A minibinder against Chlamydia shikimate kinase

The starting design was a helical minibinder of 83 residues that sat against a strand near the C-terminal end of Chlamydia shikimate kinase and against the segments around it. Every structure and every effect on binding described here was predicted by computation, and none was measured.

Target sequence: MNIFLCGLPTVGKTLFGKAFAKYLSISFFDIDDLIVSNYSNKLYSSAREVFQAVGEKEFASLEVQALLALPPNHSIIALGGGTIMHQEAFDIIKNKGTLVYLSLPITDIYKRLLQRGLPARFEKAASVKEVLQQRINRMQCIADYHFPLNHVNLLDEHSLSSACESLNTLLNL

Starting design: GLFSEFFGRKTWRAIFKMLARAFGIDVDIDAFFREYKTPREQLAEFLRRYGSPEVRREFLRLYRIYFIDFEPPTEADLERLLE

This is the structural model for those sequences.
């Protein structure tokens, strides 16, 4: 079984996903890292740089290619922020495994984004809130599981281990 | 309404499995969910058969834990569901 993780930026998808993969002793993949790793132009070091270079349609194709190259099972996969917004990518995810929505209240997400500085692509605060809410609505609708991280301290080993145990229990019920 | 959107179907089913385990209810939840297809029907029938005050309280507690951005049902909502 593959386990796909979606969630808003700053939710802790990669940090939690790595911990959960370690907890289960299985592989961890980040779709954005796979896209960057597989892209021929090694001058780009981030998925954002690749997106800016190739545009939305070609980036979605790179996402699909990365998803198709995943093992048939036994992996934890952190999805990119826009991955679940593309129907073809979602269809592959549903065929390869189970989708878990890692949730935090949007107010906590927005607070974390302000502390880090808003991404350059967001020109207005209202635009950011609209994009975040559209992604929340999509993830809430399509995910097989909802799993809140609002009581998990991602910097505390015991808290992470307890959360991994809780998610594993949920997935096996 | 109470179940106007159907989210996290497997988390929803897991809540019922947790209830059955917590209260020693002898029911195959997977078979139950094959018979009752909607969240409204699933909750109504489960509570009709097994819905003691303690079971209802635990359902509400579990709902609040997993569905943090959703308005939980009230006791009145549960009573209305069973009418």
């Amino acid at each position: 079984m593959n386990i796909f993780l979606c969630g808003l930026p700053t939710v802790g998808k990669t940090l939690f996903g790595k911990a959960f993969a370690k907890y289960l002793s299985i592989s961890f993949f980040d779709i954005d890292d796979l896209i960057v790793s597989n892209y021929s132009n090694k001058l780009y070091s981030s998925a954002r740089e690749v997106f800016q270079a190739v545009g939305e349609k070609e980036f979605a194709s790179l996402e699909v290619q990365a998803l198709l190259a995943l093992p048939p099972n036994h992996s934890i996969i952190a999805l990119g922020g826009g991955t679940i917004m593309h129907q073809e990518a979602f269809d592959i995810i549903k065929n390869k495994g189970t989708l878990v929505y890692l949730s935090l209240p949007i107010t906590d997400i927005y607070k974390r984004l302000l502390q880090r500085g808003l991404p350059a692509r967001f020109e207005k605060a209202a635009s950011v809130k609209e994009v975040l809410q559209q992604r929340i609505n999509r993830m809430q609708c399509i995910a097989d599981y909802h799993f809140p991280l609002n009581h998990v301290n991602l910097l505390d080993e015991h808290s992470l281990s307890s959360a991994c145990e809780s998610l594993n229990t949920l997935l096996n019920l | 309404g109470l179940f106007s959107e159907f989210f996290g179907r497997k988390t929803w089913r897991a809540i019922f499995k947790m209830l059955a385990r917590a209260f020693g209810i002898d029911v195959d939840i997977d078979a139950f969910f094959r018979e009752y297809k909607t969240p409204r029907e699933q909750l109504a029938e489960f509570l009709r058969r097994y819905g003691s005050p303690e079971v209802r309280r635990e359902f509400l507690r579990l709902y609040r834990i997993y569905f943090i951005d959703f308005e939980p049902p009230t006791e009145a909502d549960l009573e209305r569901l069973l009418e």

The binder's first helix ran past the target strand. Binder R9 and K10 made backbone-to-backbone hydrogen bonds with target D144, while T11 lay against target Y145 and hydrogen-bonded to the backbone of H146. Farther along, binder A14, K17 and M18 gathered around target L173. Y66, in the binder's fourth helix, met target P148, and the following loop brought F67, I68 and F70 onto a surface that included target S103 to P105, Q140 and H146.

Each round altered the parent sequence, meaning the best design so far, and a replacement was carried forward only if it improved on that parent.

The first round made Y66V, at the tyrosine resting on target P148. The predicted call was far worse. The variant could not be placed on the target with confidence, perhaps because a short, branched valine could not cover the surface reached by the aromatic ring.

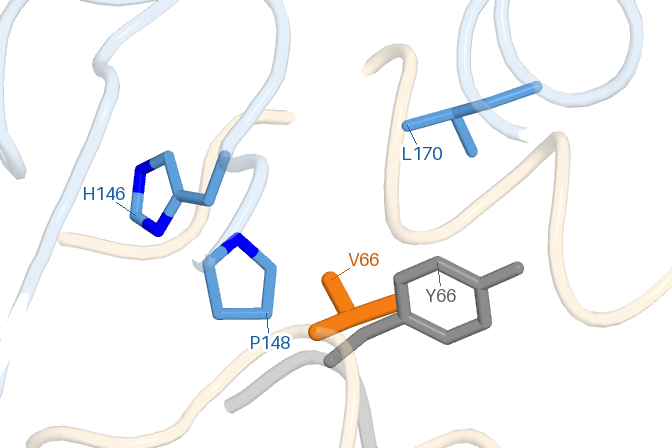
Y66V near target H146, P148 and L170, with the old side chain in gray, the new one in orange and target residues in blue. In every panel, a dashed line is a polar contact in that particular model; some don't hold up in repeat predictions, and the text doesn't count them.

In round two, A14M replaced the alanine that touched target L173. The computed effect on affinity was severely detrimental. No reliable arrangement of the complex emerged, suggesting that this face of the first helix had little room for a long side chain.

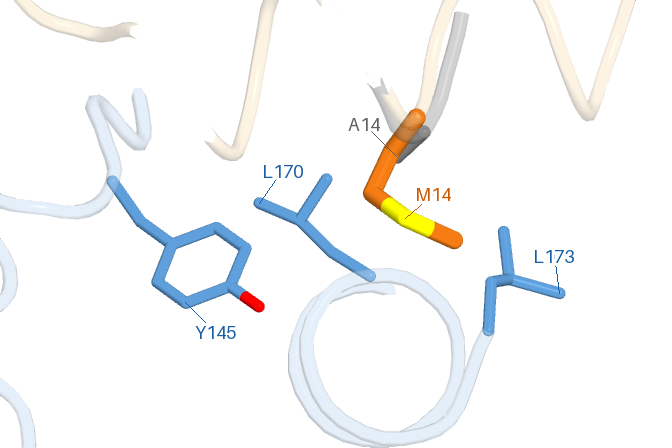
A14M beside target Y145, L170 and L173.

Round three made F70R, at a loop phenylalanine lying against target Q140 and H146. Following this replacement, the binder was predicted to bind more strongly, and the variant became the parent sequence. The arginine gave up H146 but stayed against Q140 and hydrogen-bonded to it. Binder I68 also reached target N150, and D69 gained a backbone hydrogen bond to target Q140. A flexible side chain may have let the loop settle better than the rigid ring had.

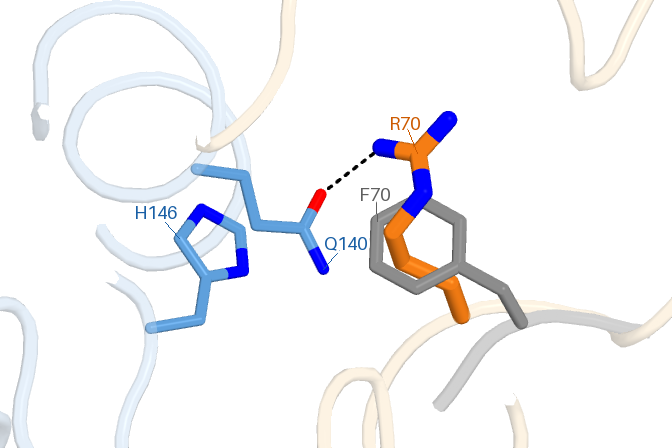
F70R with target Q140 and H146.

R70M then exchanged that arginine, with its hydrogen bond to target Q140, for methionine. Modelled affinity was higher than the parent's, and M70 was carried forward. The methionine leaned on Q140 without the hydrogen bond. Elsewhere, binder T11 gained a backbone-to-backbone bond with target D144, while Y66 lost contact with target P148 and D69 with target I136. Since both arginine and methionine improved on phenylalanine, a long, pliable chain probably mattered more here than charge.

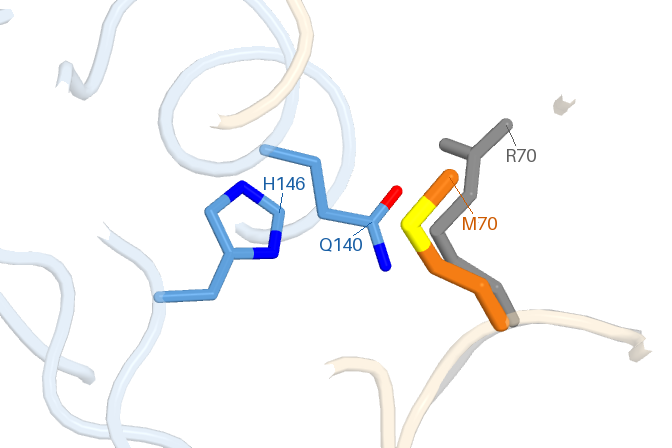
R70M with target Q140 and H146.

Round five introduced G8H at a loop glycine whose backbone hydrogen-bonded to target A143 and H146. Assessed against the target, the variant showed a large predicted loss in affinity. The histidine bonded to the backbone of A143 and touched target D144, Y145 and H146, but the binder shifted. Although M18 and Y66 found new contacts, binder R9, K10 and T11 all lost their backbone bonds to target D144. Making room for a side chain seemed to have pulled the two backbones out of register.

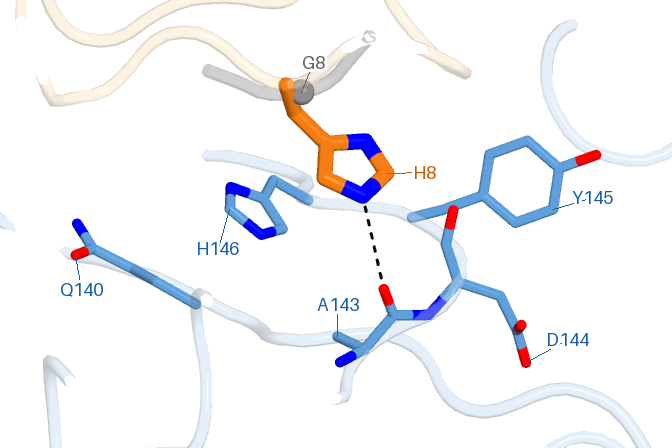
G8H in superimposed binders, with target Q140, A143, D144, Y145 and H146.

The next replacement, F67P, removed the ring that lay on target H146. With it applied, contact with the target was expected to weaken greatly. The modelling found no dependable binding position. Proline both lacks the aromatic surface and restricts the backbone, and either could have upset the loop.

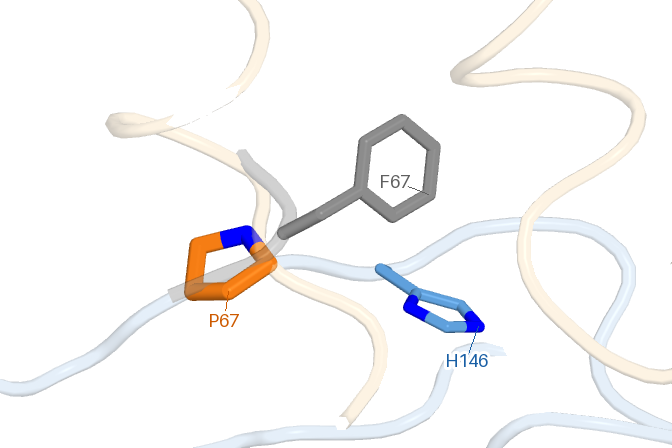
F67P overlaid on the parent's pose, beside target H146.

Round seven made T11R. The threonine had touched target Y145 and hydrogen-bonded to the backbones of D144 and H146. The computed verdict was much worse, and the binder's placement became uncertain. Arginine was probably too long for a site where the helix approached the target strand so closely.

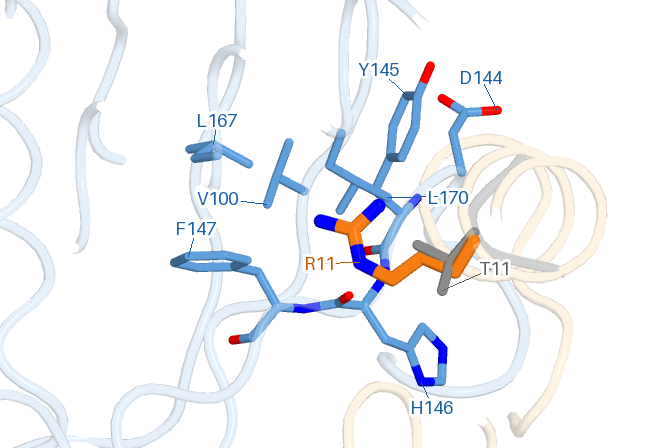
T11R overlaid on the parent's pose, among target residues including D144, Y145, H146, F147 and L170.

T11V changed the same threonine, against target Y145 and the H146 backbone, to a residue of nearly the same shape. The predicted effect on affinity was strongly detrimental, with no trustworthy complex to inspect. Valine has a methyl group where threonine has a hydroxyl, which pointed to the hydrogen bond with H146 as an important part of the fit.

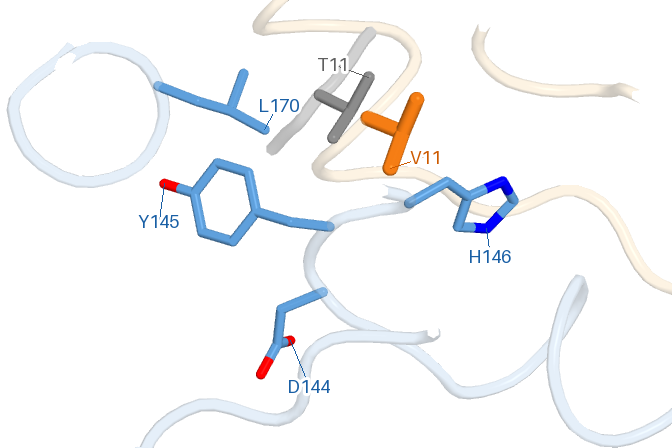
T11V with target D144, Y145, H146 and L170.

In round nine, T11S kept the hydroxyl but removed the methyl group from the threonine beside target Y145 and H146. After this replacement, the binder was predicted to bind far more weakly, and it had no well-defined position. A hydroxyl alone was apparently insufficient. Threonine's branch may have supplied packing while also holding the hydroxyl in the direction of its partner.

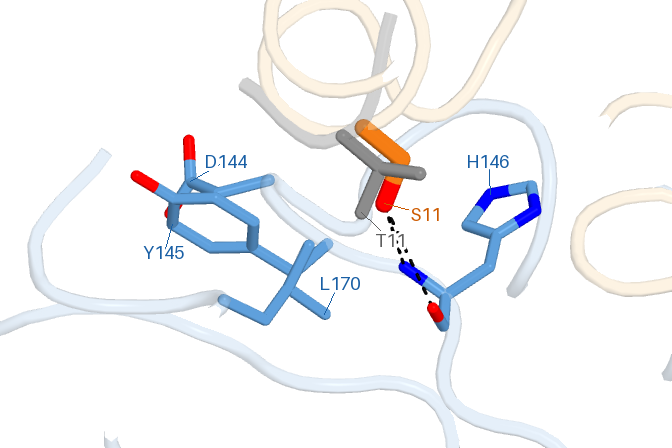
T11S with target D144, Y145, H146 and L170.

Round ten made Y66E, at a tyrosine that in the current parent rested on target L170. Relative to that parent, computed affinity was much lower. No convincing binding mode was found. Glutamate removed the ring and brought a charge toward a nonpolar patch, both plausible costs.

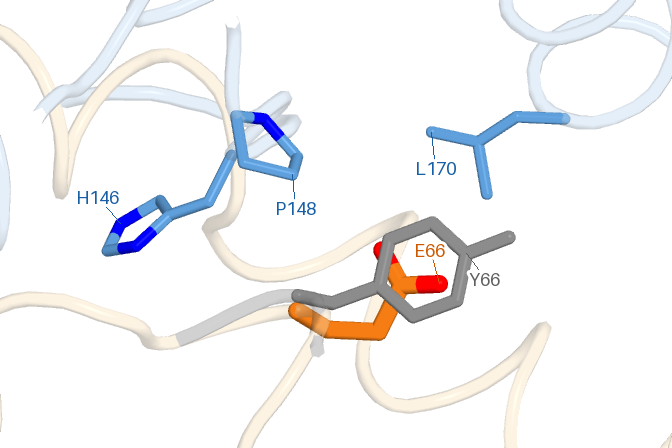
Y66E overlaid on the parent's pose, with target H146, P148 and L170.

Y66T next put threonine in place of the ring on target L170. The variant registered a large loss in predicted affinity. The threonine only grazed target H146 and P148, and binder M18 lost its contact with target L173. Like valine, it was probably too short to fill the tyrosine's space.

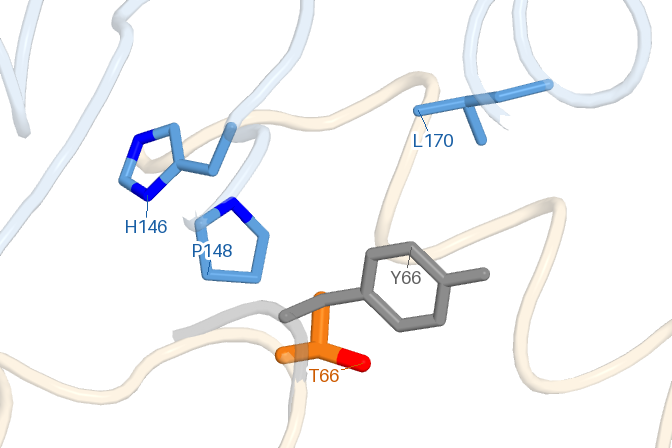
Y66T with target H146, P148 and L170.

Round twelve made F7L, at a loop phenylalanine that only brushed target Q140, C141, A143 and H146. With leucine there, the hold on the target was expected to weaken. L7 made no persistent contact. Binder G8 and R9 lost their backbone bonds to target A143 and D144, respectively, and T11 came away from target Y145. The cost therefore seemed to arise through the neighbouring residues.

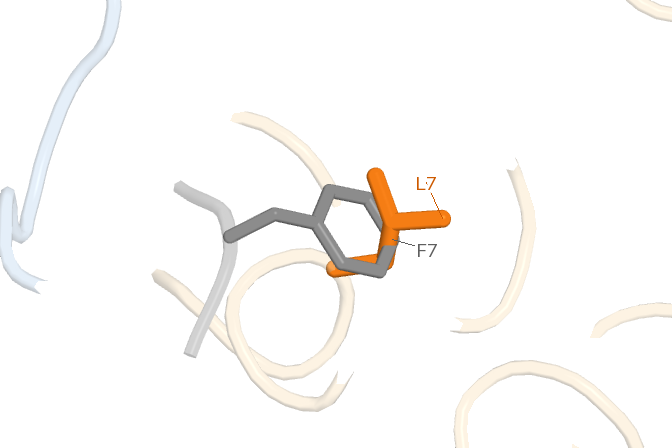
Close-up of F7L, with only the binder drawn.

F7G removed that same lightly touching side chain altogether. The predicted call was better, and G7 entered the parent sequence. Glycine skimmed the same target residues as phenylalanine had, while binder T11 lost its backbone bond to target D144, so the contacts did not explain the gain. Possibly glycine allowed a loop conformation that was less accessible to phenylalanine or leucine.

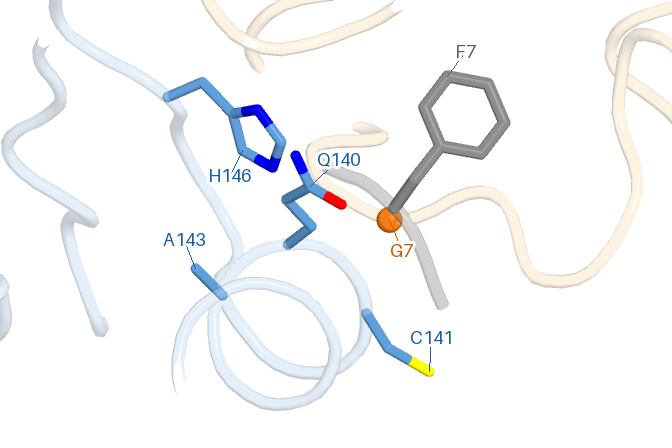
F7G with target Q140, C141, A143 and H146.

In round fourteen, Y66S replaced the tyrosine lying on target L170 with serine. The modelled effect on affinity was highly detrimental, and the complex could not be predicted with assurance. Serine is unbranched, so the losses at this position were more readily explained by the missing ring than by the branching of valine and threonine.

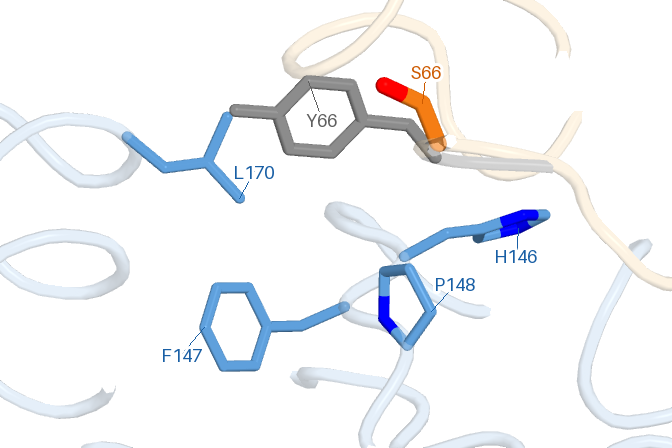
Y66S with target H146, F147, P148 and L170.

A14T modestly enlarged the alanine next to target L173. Following it, the binder was expected to bind much more weakly. The threonine met target L170 instead, binder K17 and M18 both lost contact with L173, and the hydrogen bond from K17 went as well. Together with the methionine result, this suggested that alanine's small size let its neighbours close around L173.

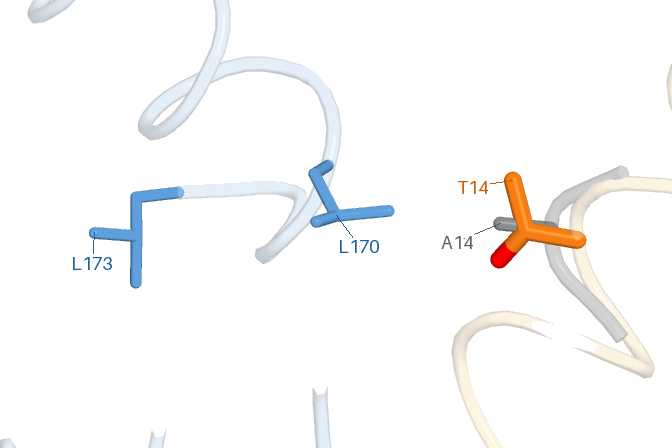
A14T with target L170 and L173.

Round sixteen made E5D, shortening a loop glutamate that had only glancing contact with target C141. Predicted affinity was similar to that of the parent, which was retained. The aspartate touched C141 just as lightly, as seemed reasonable for a charge-preserving change at the rim of the interface.

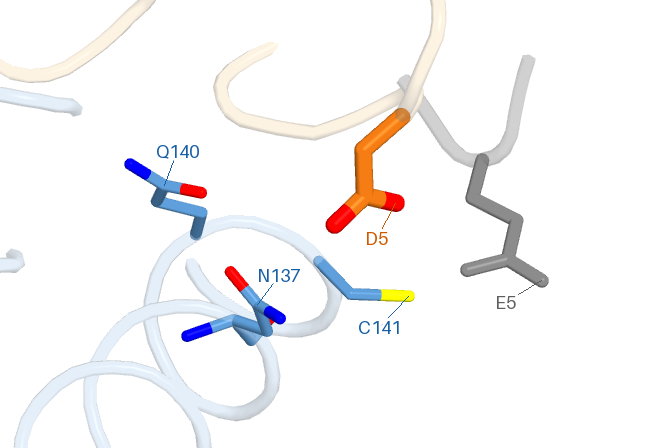
E5D with target N137, Q140 and C141.

G8T placed threonine at the glycine whose backbone paired with that of target A143. Against the target, the variant showed a steep loss in computed affinity. Its position on the kinase was left unresolved. As with histidine, the likely difficulty was a side chain where the close approach, or the shape of the loop, called for glycine.

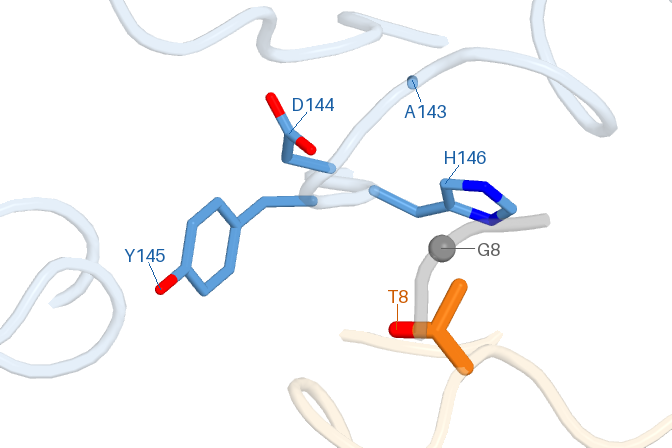
G8T with target A143, D144, Y145 and H146.

Round eighteen made G7Y, at the glycine that skimmed target Q140, C141, A143 and H146. With this replacement, binding was expected to weaken, and the parent kept its glycine. The tyrosine did lie against Q140 and C141, but binder D69 lost its packing against target Q140. The added contact may not have repaid the loss of loop freedom and the disturbance to D69.

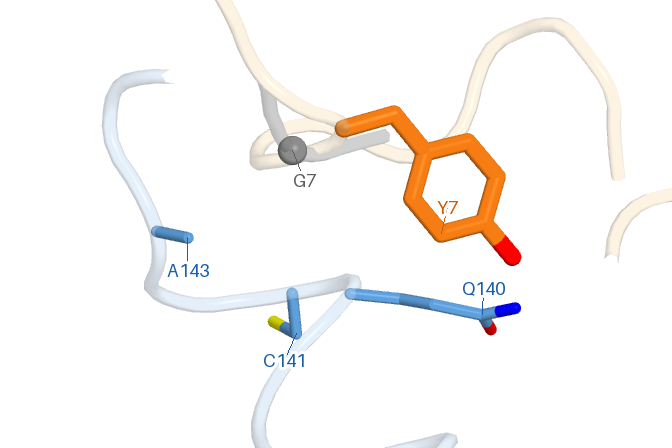
G7Y with target Q140, C141 and A143.

The best design overall was F7G/F70M, with the methionine reached by way of arginine. Its predicted binding was far better than that of the start, and its interface was modelled with confidence.

Final design: GLFSEFGGRKTWRAIFKMLARAFGIDVDIDAFFREYKTPREQLAEFLRRYGSPEVRREFLRLYRIYFIDMEPPTEADLERLLE

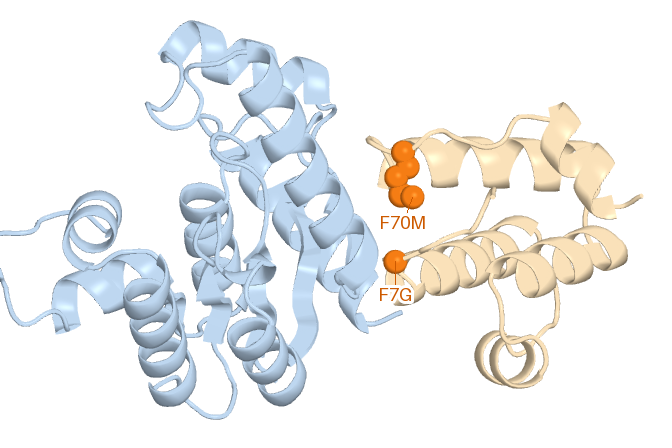
The whole final complex, with the target in pale blue, the binder in pale orange and the side chains that differ from the start as orange spheres.

For this target, the predictions favored a binder that came close to the backbone from A143 to H146 and hydrogen-bonded to it through G8, K10 and T11. Binder position 8 was best left as glycine, and position 11 as threonine, for which neither valine's shape nor serine's hydroxyl could substitute. A small alanine at position 14 went with K17 and M18 holding target L173. The aromatic ring of Y66 near target L170 was preferred to every smaller or charged residue tried, and F67 on target H146 was preferred to proline. Binder I68, against target S103 to P105, P148 and N150, and D69, hydrogen-bonded to target Y101 and Q140, completed the interface, although neither was varied.

The predicted gains came from glycine at binder position 7 and a flexible side chain, best of all methionine, against target Q140 at position 70. The changes to avoid were added bulk at positions 8 and 14, leucine or an aromatic ring at 7, replacement of T11, and removal of the rings at 66 and 67. New side-chain contacts did not improve predicted binding when they came at the expense of the close fit along the first helix.